Client: How can a nanobody grip a site made mostly of strands, where oily and aromatic side chains lie among charges of both signs? The target is a CUB domain of the Drosophila melanogaster cubilin homolog.

Target sequence: CGGQFYNTEGIFSNPFYPNNVRNNSECQWIVRVPSNNVVFLTFEVFNLGSKTTCHTDYLQILEQDATGEEREMRRFCGEDNPKYYKSRRSQVLVRFHKTVNYDGIGWVIRFAGV

Starting nanobody: QVQLQESGGGLVQAGGSLRLSCATSTHLSDLSLVAWFRQAPGKEREFVAVLLIKDNIADYANSVKNRFTISRDNAKNTVYLQMNSLKPEDTAVYYCAAWEKVNGRNLENSKMNWGQGTQVTVSS

The two are predicted to dock like this:
């Protein structure tokens, strides 16, 4: 699960949105915009369930530095919508971690190069 | 499809102010966000400001922070960009853009809608 995007804009979601599949999974999306842009993400929908499960059910935002090293920039969970994220560079990695106990509504992200 | 019309551009001396308007064909509550971009001749289009409609949260490019303010008037279905302390490097065509709200399962309506642009020229 996951994917790669080489577009100036798009949309993606948790697998099977708006449905929930009871499994353990880890999915990754890579968003690449033109090198003179940064990535602007909006969280159109965000609910990963109770905040008591943030250690297992969460969404990471990561960016690579000039050497290719991944850096975790943000970690989101629970019911509070983060609203948006504006990256420092032209590539963002989004990772979704969940367990069989995950009971969130899901999430939907739109992106654009800006 | 929401339609956007910019207005309020013109010629202004450095240090001056202008207010741009982005009139929308729908209620603002039907939109996820409205943003302003600009493009100077020979340059790539760049982000200026964004307003997240539901939460009324604004964000700005570093180059315009503290000089520009994005705001809205729901009764007029209009988003504004107040531009103060203008500099010659602010000279550009300014575009407003918007995303419509996500419609349940239908993620296909994801494309940003763009206006035609309004010219801002700041003379030294």
């Amino acid at each position: 699960c996951g994917g790669q995007f080489y577009n100036t804009e798009g949309i993606f979601s948790n697998p099977f949105y708006p449905n929930n599949v009871r499994n353990n999974s880890e999915c990754q999306w890579i968003v690449r915009v033109p090198s003179n842009n940064v990535v602007f993400l909006t969280f159109e929908v965000f609910n990963l369930g109770s905040k008591t499960t943030c250690h297992t059910d969460y969404l990471q935002i990561l960016e690579q530095d000039a050497t290719g090293e991944e850096r975790e920039m943000r970690r989101f969970c629970g019911e509070d919508n983060p609203k948006y994220y504006k990256s420092r560079r032209s590539q963002v990695l989004v990772r979704f971690h969940k367990t069989v106990n995950y009971d969130g509504i899901g999430w939907v992200i739109r992106f654009a190069g800006v | 499809q929401v339609q956007l019309q910019e207005s309020g551009g013109g010629l202004v001396q450095a240090g001056g102010s202008l207010r741009l308007s982005c009139a929308t064909s729908t209620h603002l509550s039907d939109l996820s966000l409205v943003a302003w971009f600009r493009q100077a001749p020979g340059k790539e289009r760049e982000f200026v400001a964004v307003l997240l409609i539901k939460d009324n949260i604004a964000d700005y490019a570093n180059s315009v922070k503290n000089r520009f303010t994005i705001s809205r008037d729901n009764a007029k279905n209009t988003v504004y960009l107040q531009m103060n302390s203008l500099k010659p490097e602010d000279t550009a065509v300014y575009y407003c853009a918007a995303w419509e709200k996500v419609n349940g399962r239908n993620l296909e309506n994801s494309k940003m809608n763009w206006g035609q642009g309004t010219q801002v020229t700041v003379s030294s």

Consultant: It has to cover nonpolar surface without burying charges unpartnered. All structures and binding effects here are model predictions, not experimental findings. Numbering runs sequentially along each chain, with no antibody scheme, and every substitution is in the nanobody.

Client: What does Gly104 to Val, in CDR3, do to the starting design?

Consultant: Predicted affinity is about the same. Glycine only grazes the target's Tyr17, while valine rests against its Val45. Contacts elsewhere are both gained and lost, perhaps cancelling out. The starting design stays.

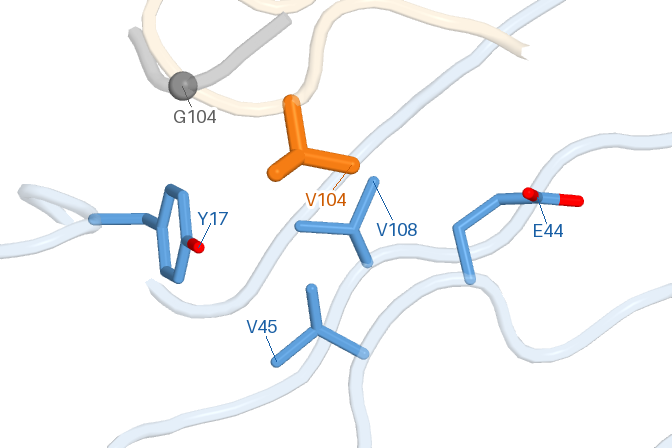
Gly104 to Val near the target's Tyr17 and Val45, with the old side chain gray, the new orange and target residues blue. These views use one predicted model apiece and draw its polar contacts as dashes; the description keeps to bonds found in a majority of the models.

Client: And Ile57 to Asp in CDR2, with Trp99 to Asp in CDR3?

Consultant: The modelled interaction gets far weaker, and no reliable pose emerges. Ile57 lies against the target's Lys83, and Trp99 spans its Thr42, Arg110, Phe111 and Ala112. Small, charged aspartates probably cannot replace that coverage, though either could be responsible.

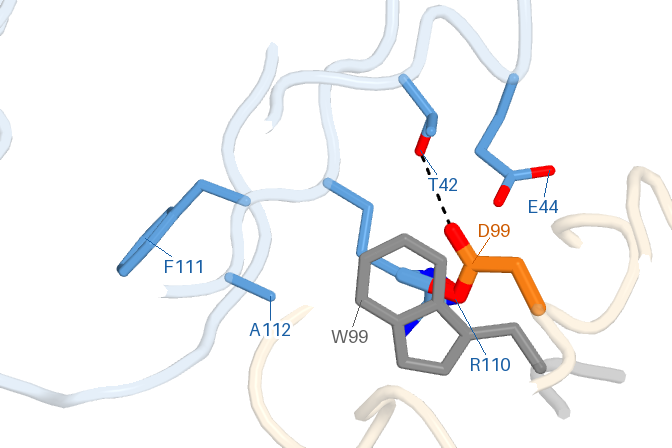
Trp99 to Asp beside the target's Thr42, Arg110, Phe111 and Ala112.

Client: What about Asp55 to His, in CDR2?

Consultant: Predicted affinity increases, making this the best design so far. Histidine keeps aspartate's packing against the target's Lys83 but gives up the salt bridge, so the contacts don't explain the gain.

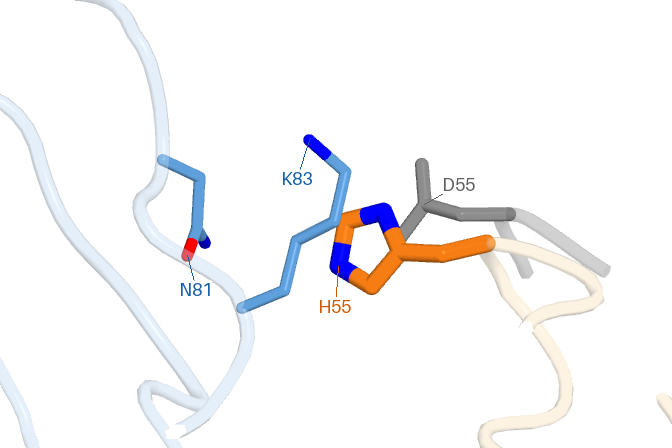
Asp55 to His near the target's Asn81 and Lys83.

Client: Suppose we add Asp59 to Asn in CDR2 and Met112 to Phe in CDR3.

Consultant: The modelled interaction gets stronger, and both carry forward. Asn59 swaps a salt bridge to the target's Lys86 for a hydrogen bond, and packs against its Phe40 instead of Tyr84. Phe112 keeps the backbone hydrogen bond to the target's Glu9 and also reaches its Ala112. Extra nonpolar contact may help, but the credit cannot be divided.

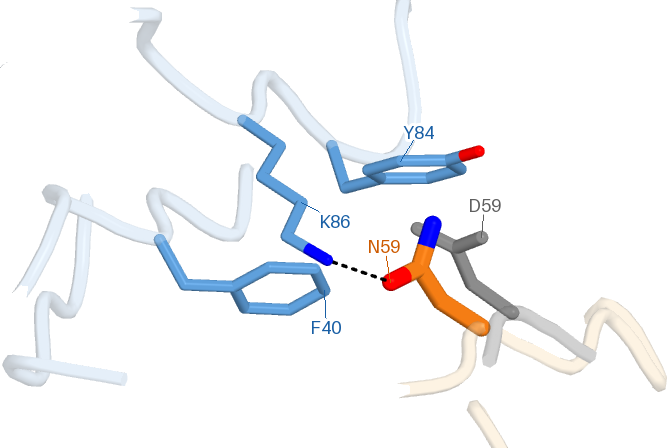
Asp59 to Asn among the target's Phe40, Tyr84 and Lys86.

Client: How about His55 back to Asp, with Gly104 to Val and Asn109 to Tyr in CDR3?

Consultant: This mutant is superior by the computed score and becomes the best design so far. Asp55 regains the salt bridge to the target's Lys83, and Val104 meets its Val45. Asn109 offers a backbone hydrogen bond to the target's Arg110, whereas tyrosine lies across Gly10, Ile11 and Arg110. Valine alone was neutral earlier and aspartate inferior to histidine, so the ring is a plausible contributor, though never isolated.

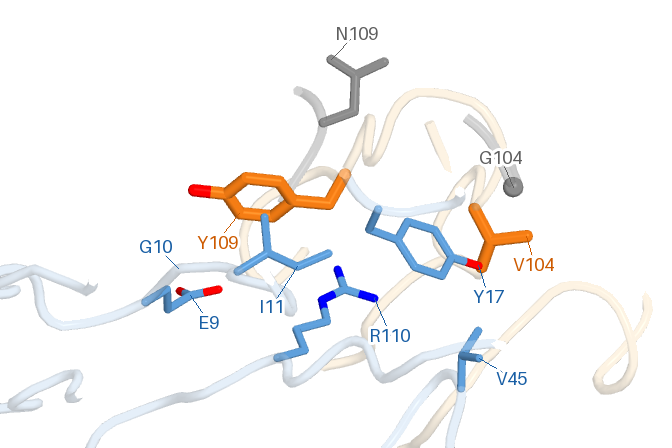
Asn109 to Tyr and Gly104 to Val, with the target's Gly10, Ile11, Val45 and Arg110.

Client: From there, what of Asn59 to His, Trp99 to Asp and Ser110 to Leu?

Consultant: They are predicted to diminish binding greatly, leaving no dependable pose. At stake are Asn59's hydrogen bonds to the target's Tyr84 and Lys86, Ser110's backbone bond to its Arg110, and Trp99's broad packing and hydrogen bond to its Glu9. Aspartate at 99 recurs, which raises suspicion without settling the cause.

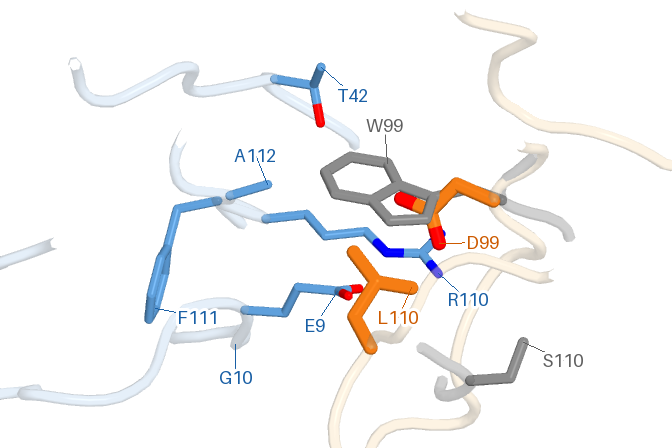
Trp99 to Asp and Ser110 to Leu, laid onto the earlier pose near the target's Glu9 and Arg110.

Client: Leu107 to Glu and Phe112 to Leu, both in CDR3?

Consultant: Predicted affinity decreases sharply. Leu107 nestles against the target's Tyr17 and Val108, while glutamate finds no lasting contact, as might be expected of a charge on a nonpolar patch. Leu112 holds the target's Glu9 but misses its Ala112.

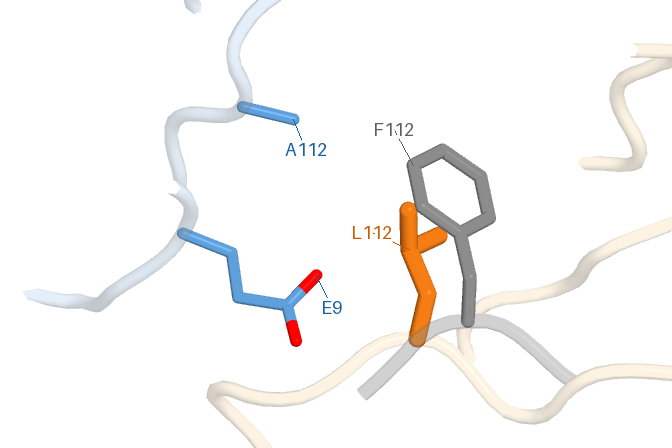
Phe112 to Leu beside the target's Glu9 and Ala112.

Client: What happens with Leu33 to Val in CDR1, Val50 to Asn in CDR2, and Leu107 to Tyr?

Consultant: The mutant is far inferior by the computed score and has no trustworthy placement. Leu33 only brushes the target's Phe40 and Thr42, but Val50 packs against Phe40, where a polar amide may fit poorly. Tyrosine might also crowd Leu107's spot by the target's Tyr17 and Val108.

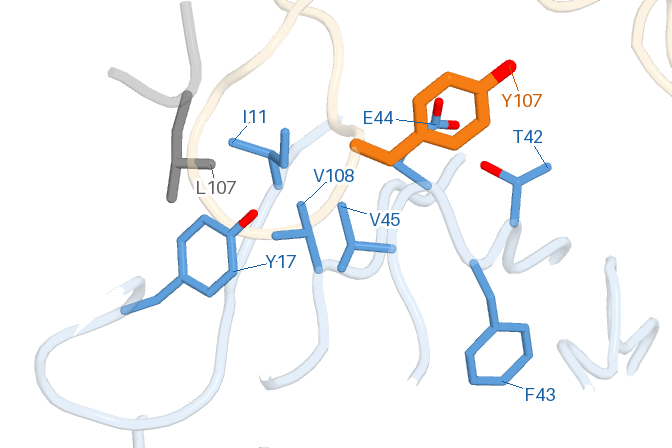
Leu107 to Tyr, laid onto the earlier pose near the target's Tyr17 and Val108.

Client: And Val50 to Leu alone?

Consultant: The modelled interaction is essentially unchanged, so Val50 stays. Both side chains meet the target's Phe40, suggesting room for a somewhat larger aliphatic group but no reward for it.

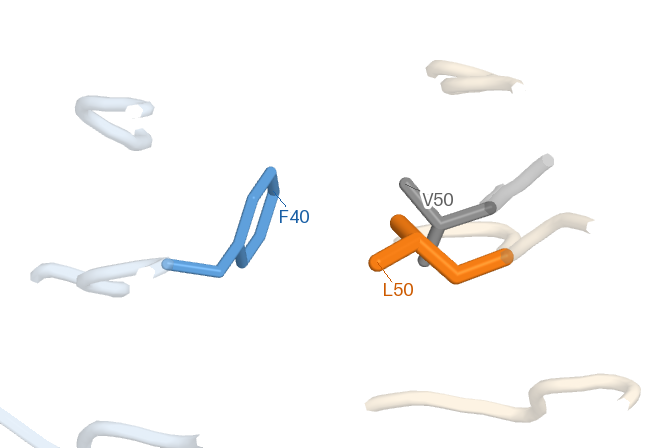
Val50 to Leu beside the target's Phe40.

Client: Take Val102 to Lys, Val104 to Ile and Tyr109 to Lys, all in CDR3.

Consultant: The modelled interaction gets much weaker. Val102 touches the target's Ile11 and Glu44, but lysine settles on neither, despite the nearby acid. Ile104 moves from the target's Val45 to its Tyr17 and Val108. Lys109 makes only a backbone bond to the target's Arg110. Uncovering Ile11 at these two positions may be costly.

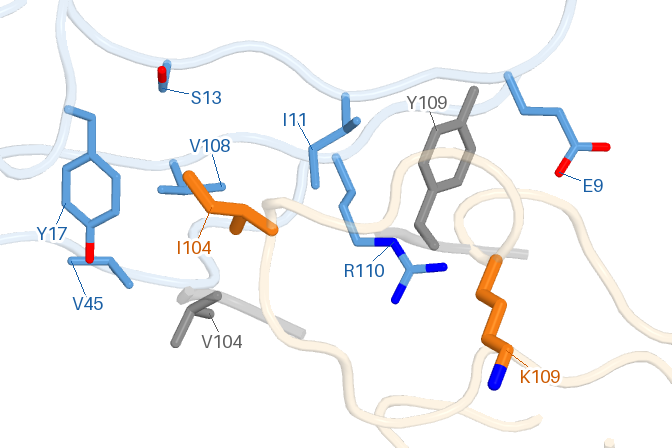
Val104 to Ile and Tyr109 to Lys, with the target's Ile11, Tyr17, Val45 and Arg110.

Client: What about Tyr109 to Arg with Phe112 to Gln?

Consultant: Predicted affinity decreases steeply. Arginine keeps none of tyrosine's contacts, possibly repelled by the target's Arg110. Glutamine still touches the target's Glu9 but loses the backbone bond to it and the packing on Ala112. The nanobody's Trp99 also sheds some packing.

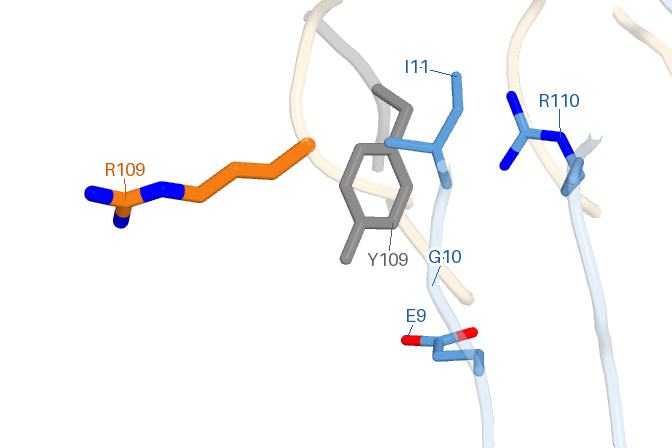
Tyr109 to Arg near the target's Glu9, Gly10, Ile11 and Arg110.

Client: How does Val104 to Leu fare by itself?

Consultant: It is predicted to diminish binding. Both residues contact the target's Val45, so the contacts offer no explanation. Valine's compact shape may simply suit this loop better.

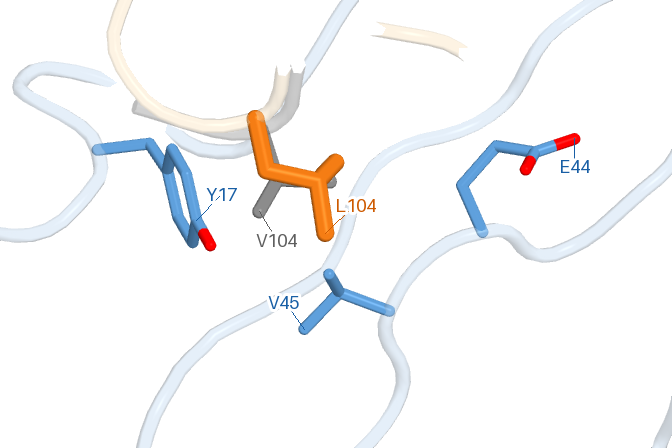
Val104 to Leu near the target's Tyr17, Glu44 and Val45.

Client: Trp99 to Glu, with Tyr109 back to Asn?

Consultant: The modelled interaction gets far weaker, with no credible pose. Both rings that lie against the target's Arg110 are gone. Earlier designs dock with Asn109, so glutamate at 99 is the likelier cause.

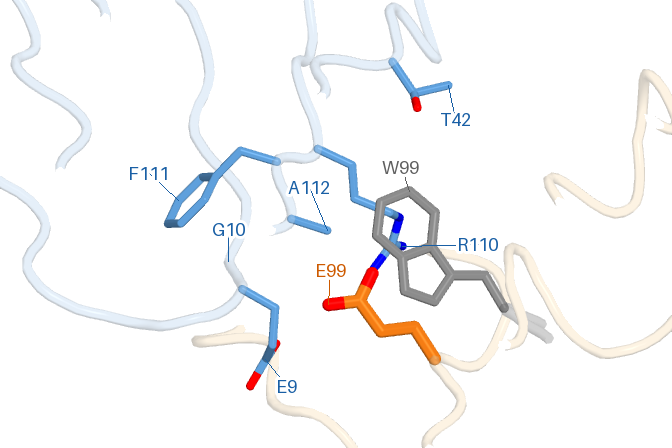
Trp99 to Glu among the target's Glu9, Thr42, Arg110 and Ala112.

Client: Consider Leu33 to Asp, Asp55 to Gly and Phe112 to Tyr.

Consultant: That mutant is greatly inferior by the computed score, and its placement is uncertain. Glycine cannot form Asp55's salt bridge to the target's Lys83, Asp33 could bring charge near its Phe40, and Tyr112 adds a hydroxyl to the ring that meets its Ala112. Any of these might matter.

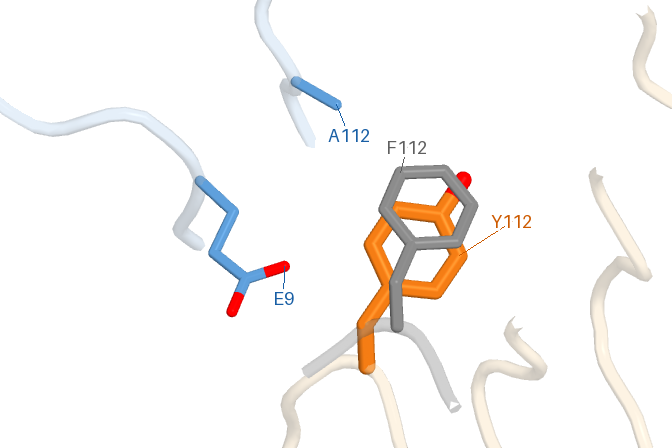
Phe112 to Tyr beside the target's Glu9 and Ala112.

Client: And Asp55 to Glu with Phe112 to Leu?

Consultant: Predicted affinity decreases by a large margin. Glu55 touches the target's Lys83 without a salt bridge, and Leu112 retains only the backbone bond to its Glu9. Histidine does well at 55 without that bridge, so I suspect the lost ring, although the nanobody's Ile57 also loses its packing.

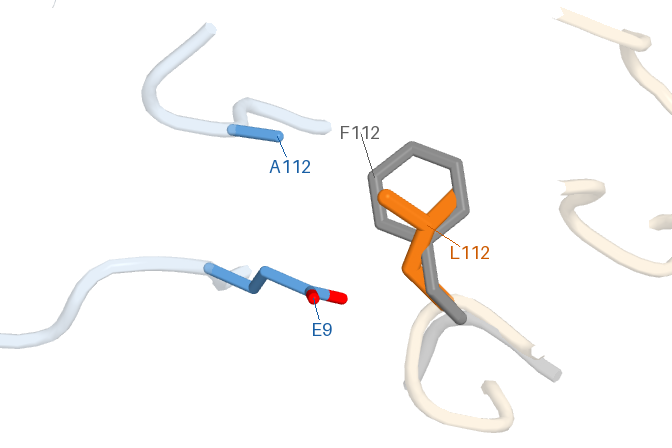
Phe112 to Leu with the target's Glu9 and Ala112.

Client: What of Leu33 to Phe, Asp55 to Ser and Leu107 to Ile?

Consultant: Together they are predicted to diminish binding severely, and no convincing pose remains. Serine removes the charge facing the target's Lys83, phenylalanine adds bulk near its Phe40, and isoleucine reshapes the group touching its Tyr17 and Val108. Their effects cannot be separated.

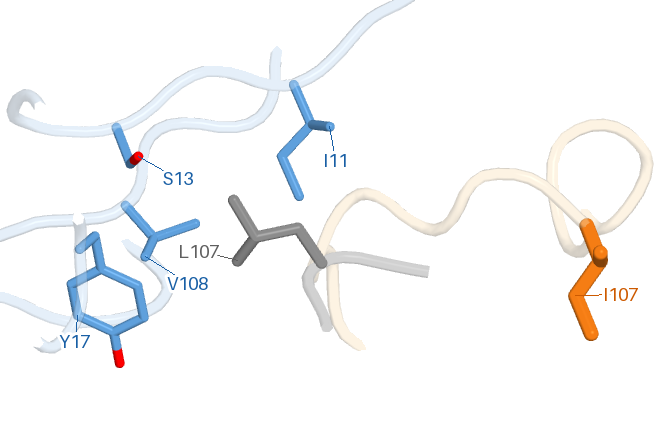
Leu107 to Ile, laid onto the earlier pose near the target's Tyr17 and Val108.

Client: Ser32 to Asp and Leu33 to Asn in CDR1, plus Trp99 to Glu?

Consultant: The modelled interaction gets much weaker, again without a reliable pose. Ser32 skims the target's Glu44 and Arg110, and Leu33 its Phe40 and Thr42. Losing tryptophan's far broader contact seems the likelier cause, though Asp32 could also repel that glutamate.

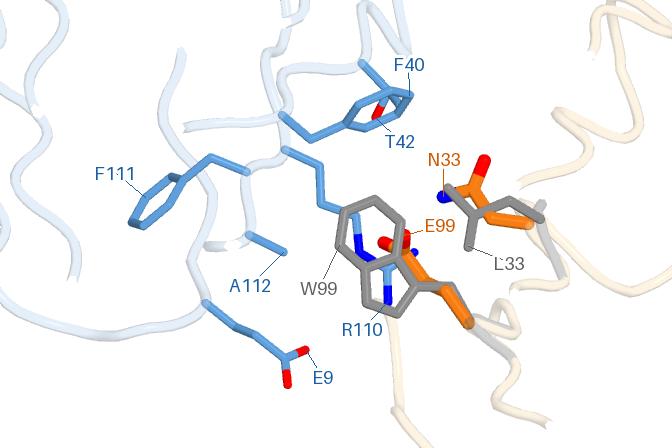
Trp99 to Glu and Leu33 to Asn, laid onto the earlier pose near the target's Phe40, Thr42 and Arg110.

Client: What does Leu52 to Met do in CDR2?

Consultant: Predicted affinity holds roughly level, and Leu52 stays. Methionine keeps leucine's contact with the target's Tyr84 and adds its Lys83, so either flexible nonpolar chain appears to fit.

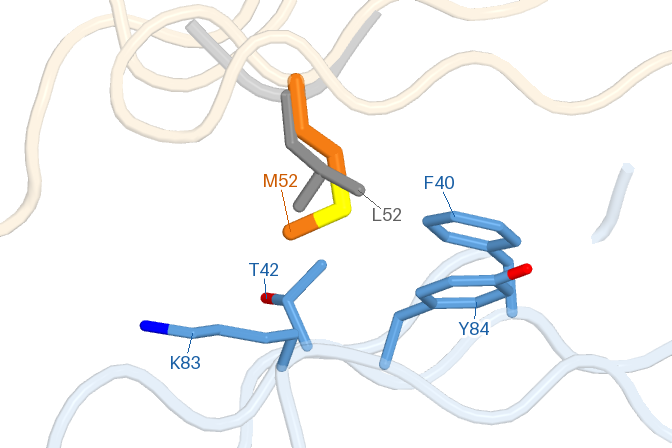
Leu52 to Met near the target's Lys83 and Tyr84.

Client: And Trp99 to Val with Glu100 to Trp, in CDR3?

Consultant: Predicted affinity decreases greatly, and the pose shifts. Of Trp99's target partners, valine keeps only Arg110. Trp100 makes just the backbone bond to Arg110 that glutamate makes, so a ring one position along apparently cannot fill the gap.

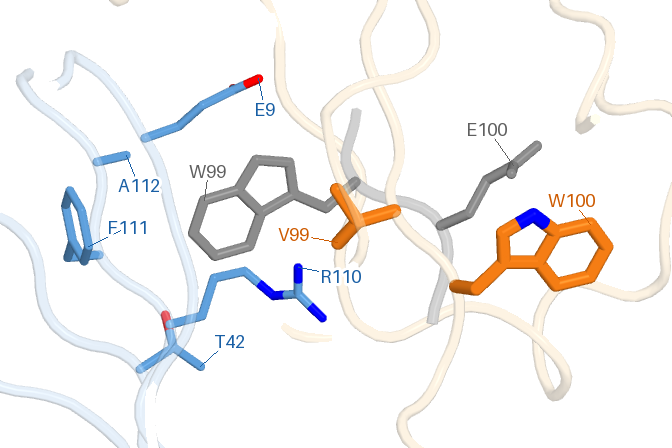
Trp99 to Val and Glu100 to Trp, with the target's Thr42, Arg110, Phe111 and Ala112.

Client: Which design comes out best overall?

Consultant: The one carrying Asp59 to Asn, Gly104 to Val, Asn109 to Tyr and Met112 to Phe, with Asp55 restored. It is far superior to the start by the computed score, and its interface is predicted with confidence.

Final sequence: QVQLQESGGGLVQAGGSLRLSCATSTHLSDLSLVAWFRQAPGKEREFVAVLLIKDNIANYANSVKNRFTISRDNAKNTVYLQMNSLKPEDTAVYYCAAWEKVNVRNLEYSKFNWGQGTQVTVSS

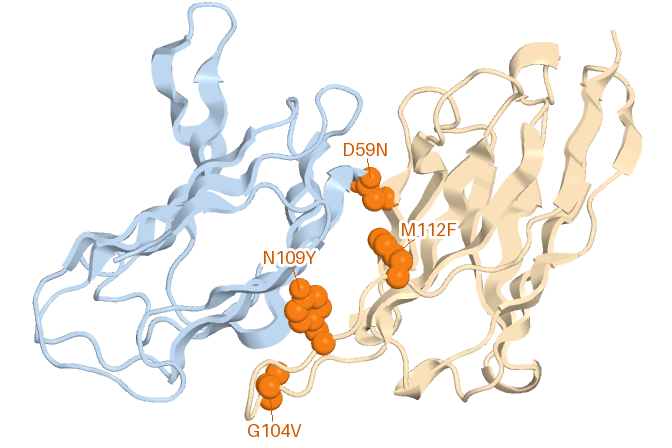
The final complex, with the target pale blue, the nanobody pale orange and side chains that differ from the start as orange spheres.

Client: So what does this target want from a binder?

Consultant: The predictions favor aromatic rings in CDR3: Trp99 over the target's Thr42 and Arg110 through Ala112, Tyr109 across its Gly10, Ile11 and Arg110, and Phe112 by its Glu9 and Ala112. Backbone hydrogen bonds to the target's Glu9 and Arg110 accompany them, while the nanobody's Val102, Val104 and Leu107 cover neighboring surface.

In CDR2, they favor valine or leucine at 50 against the target's Phe40, and leucine or methionine at 52 against its Tyr84. Asn59 supplies hydrogen bonds to the target's Tyr84 and Lys86, and aspartate or histidine suits 55, beside its Lys83.

They argue against leucine at 104, losing any of the three rings, and putting charges at 99, 102, 107 or 109, even with an opposite charge nearby. Only the first warning rests on a lone substitution; the others are inferred from combinations.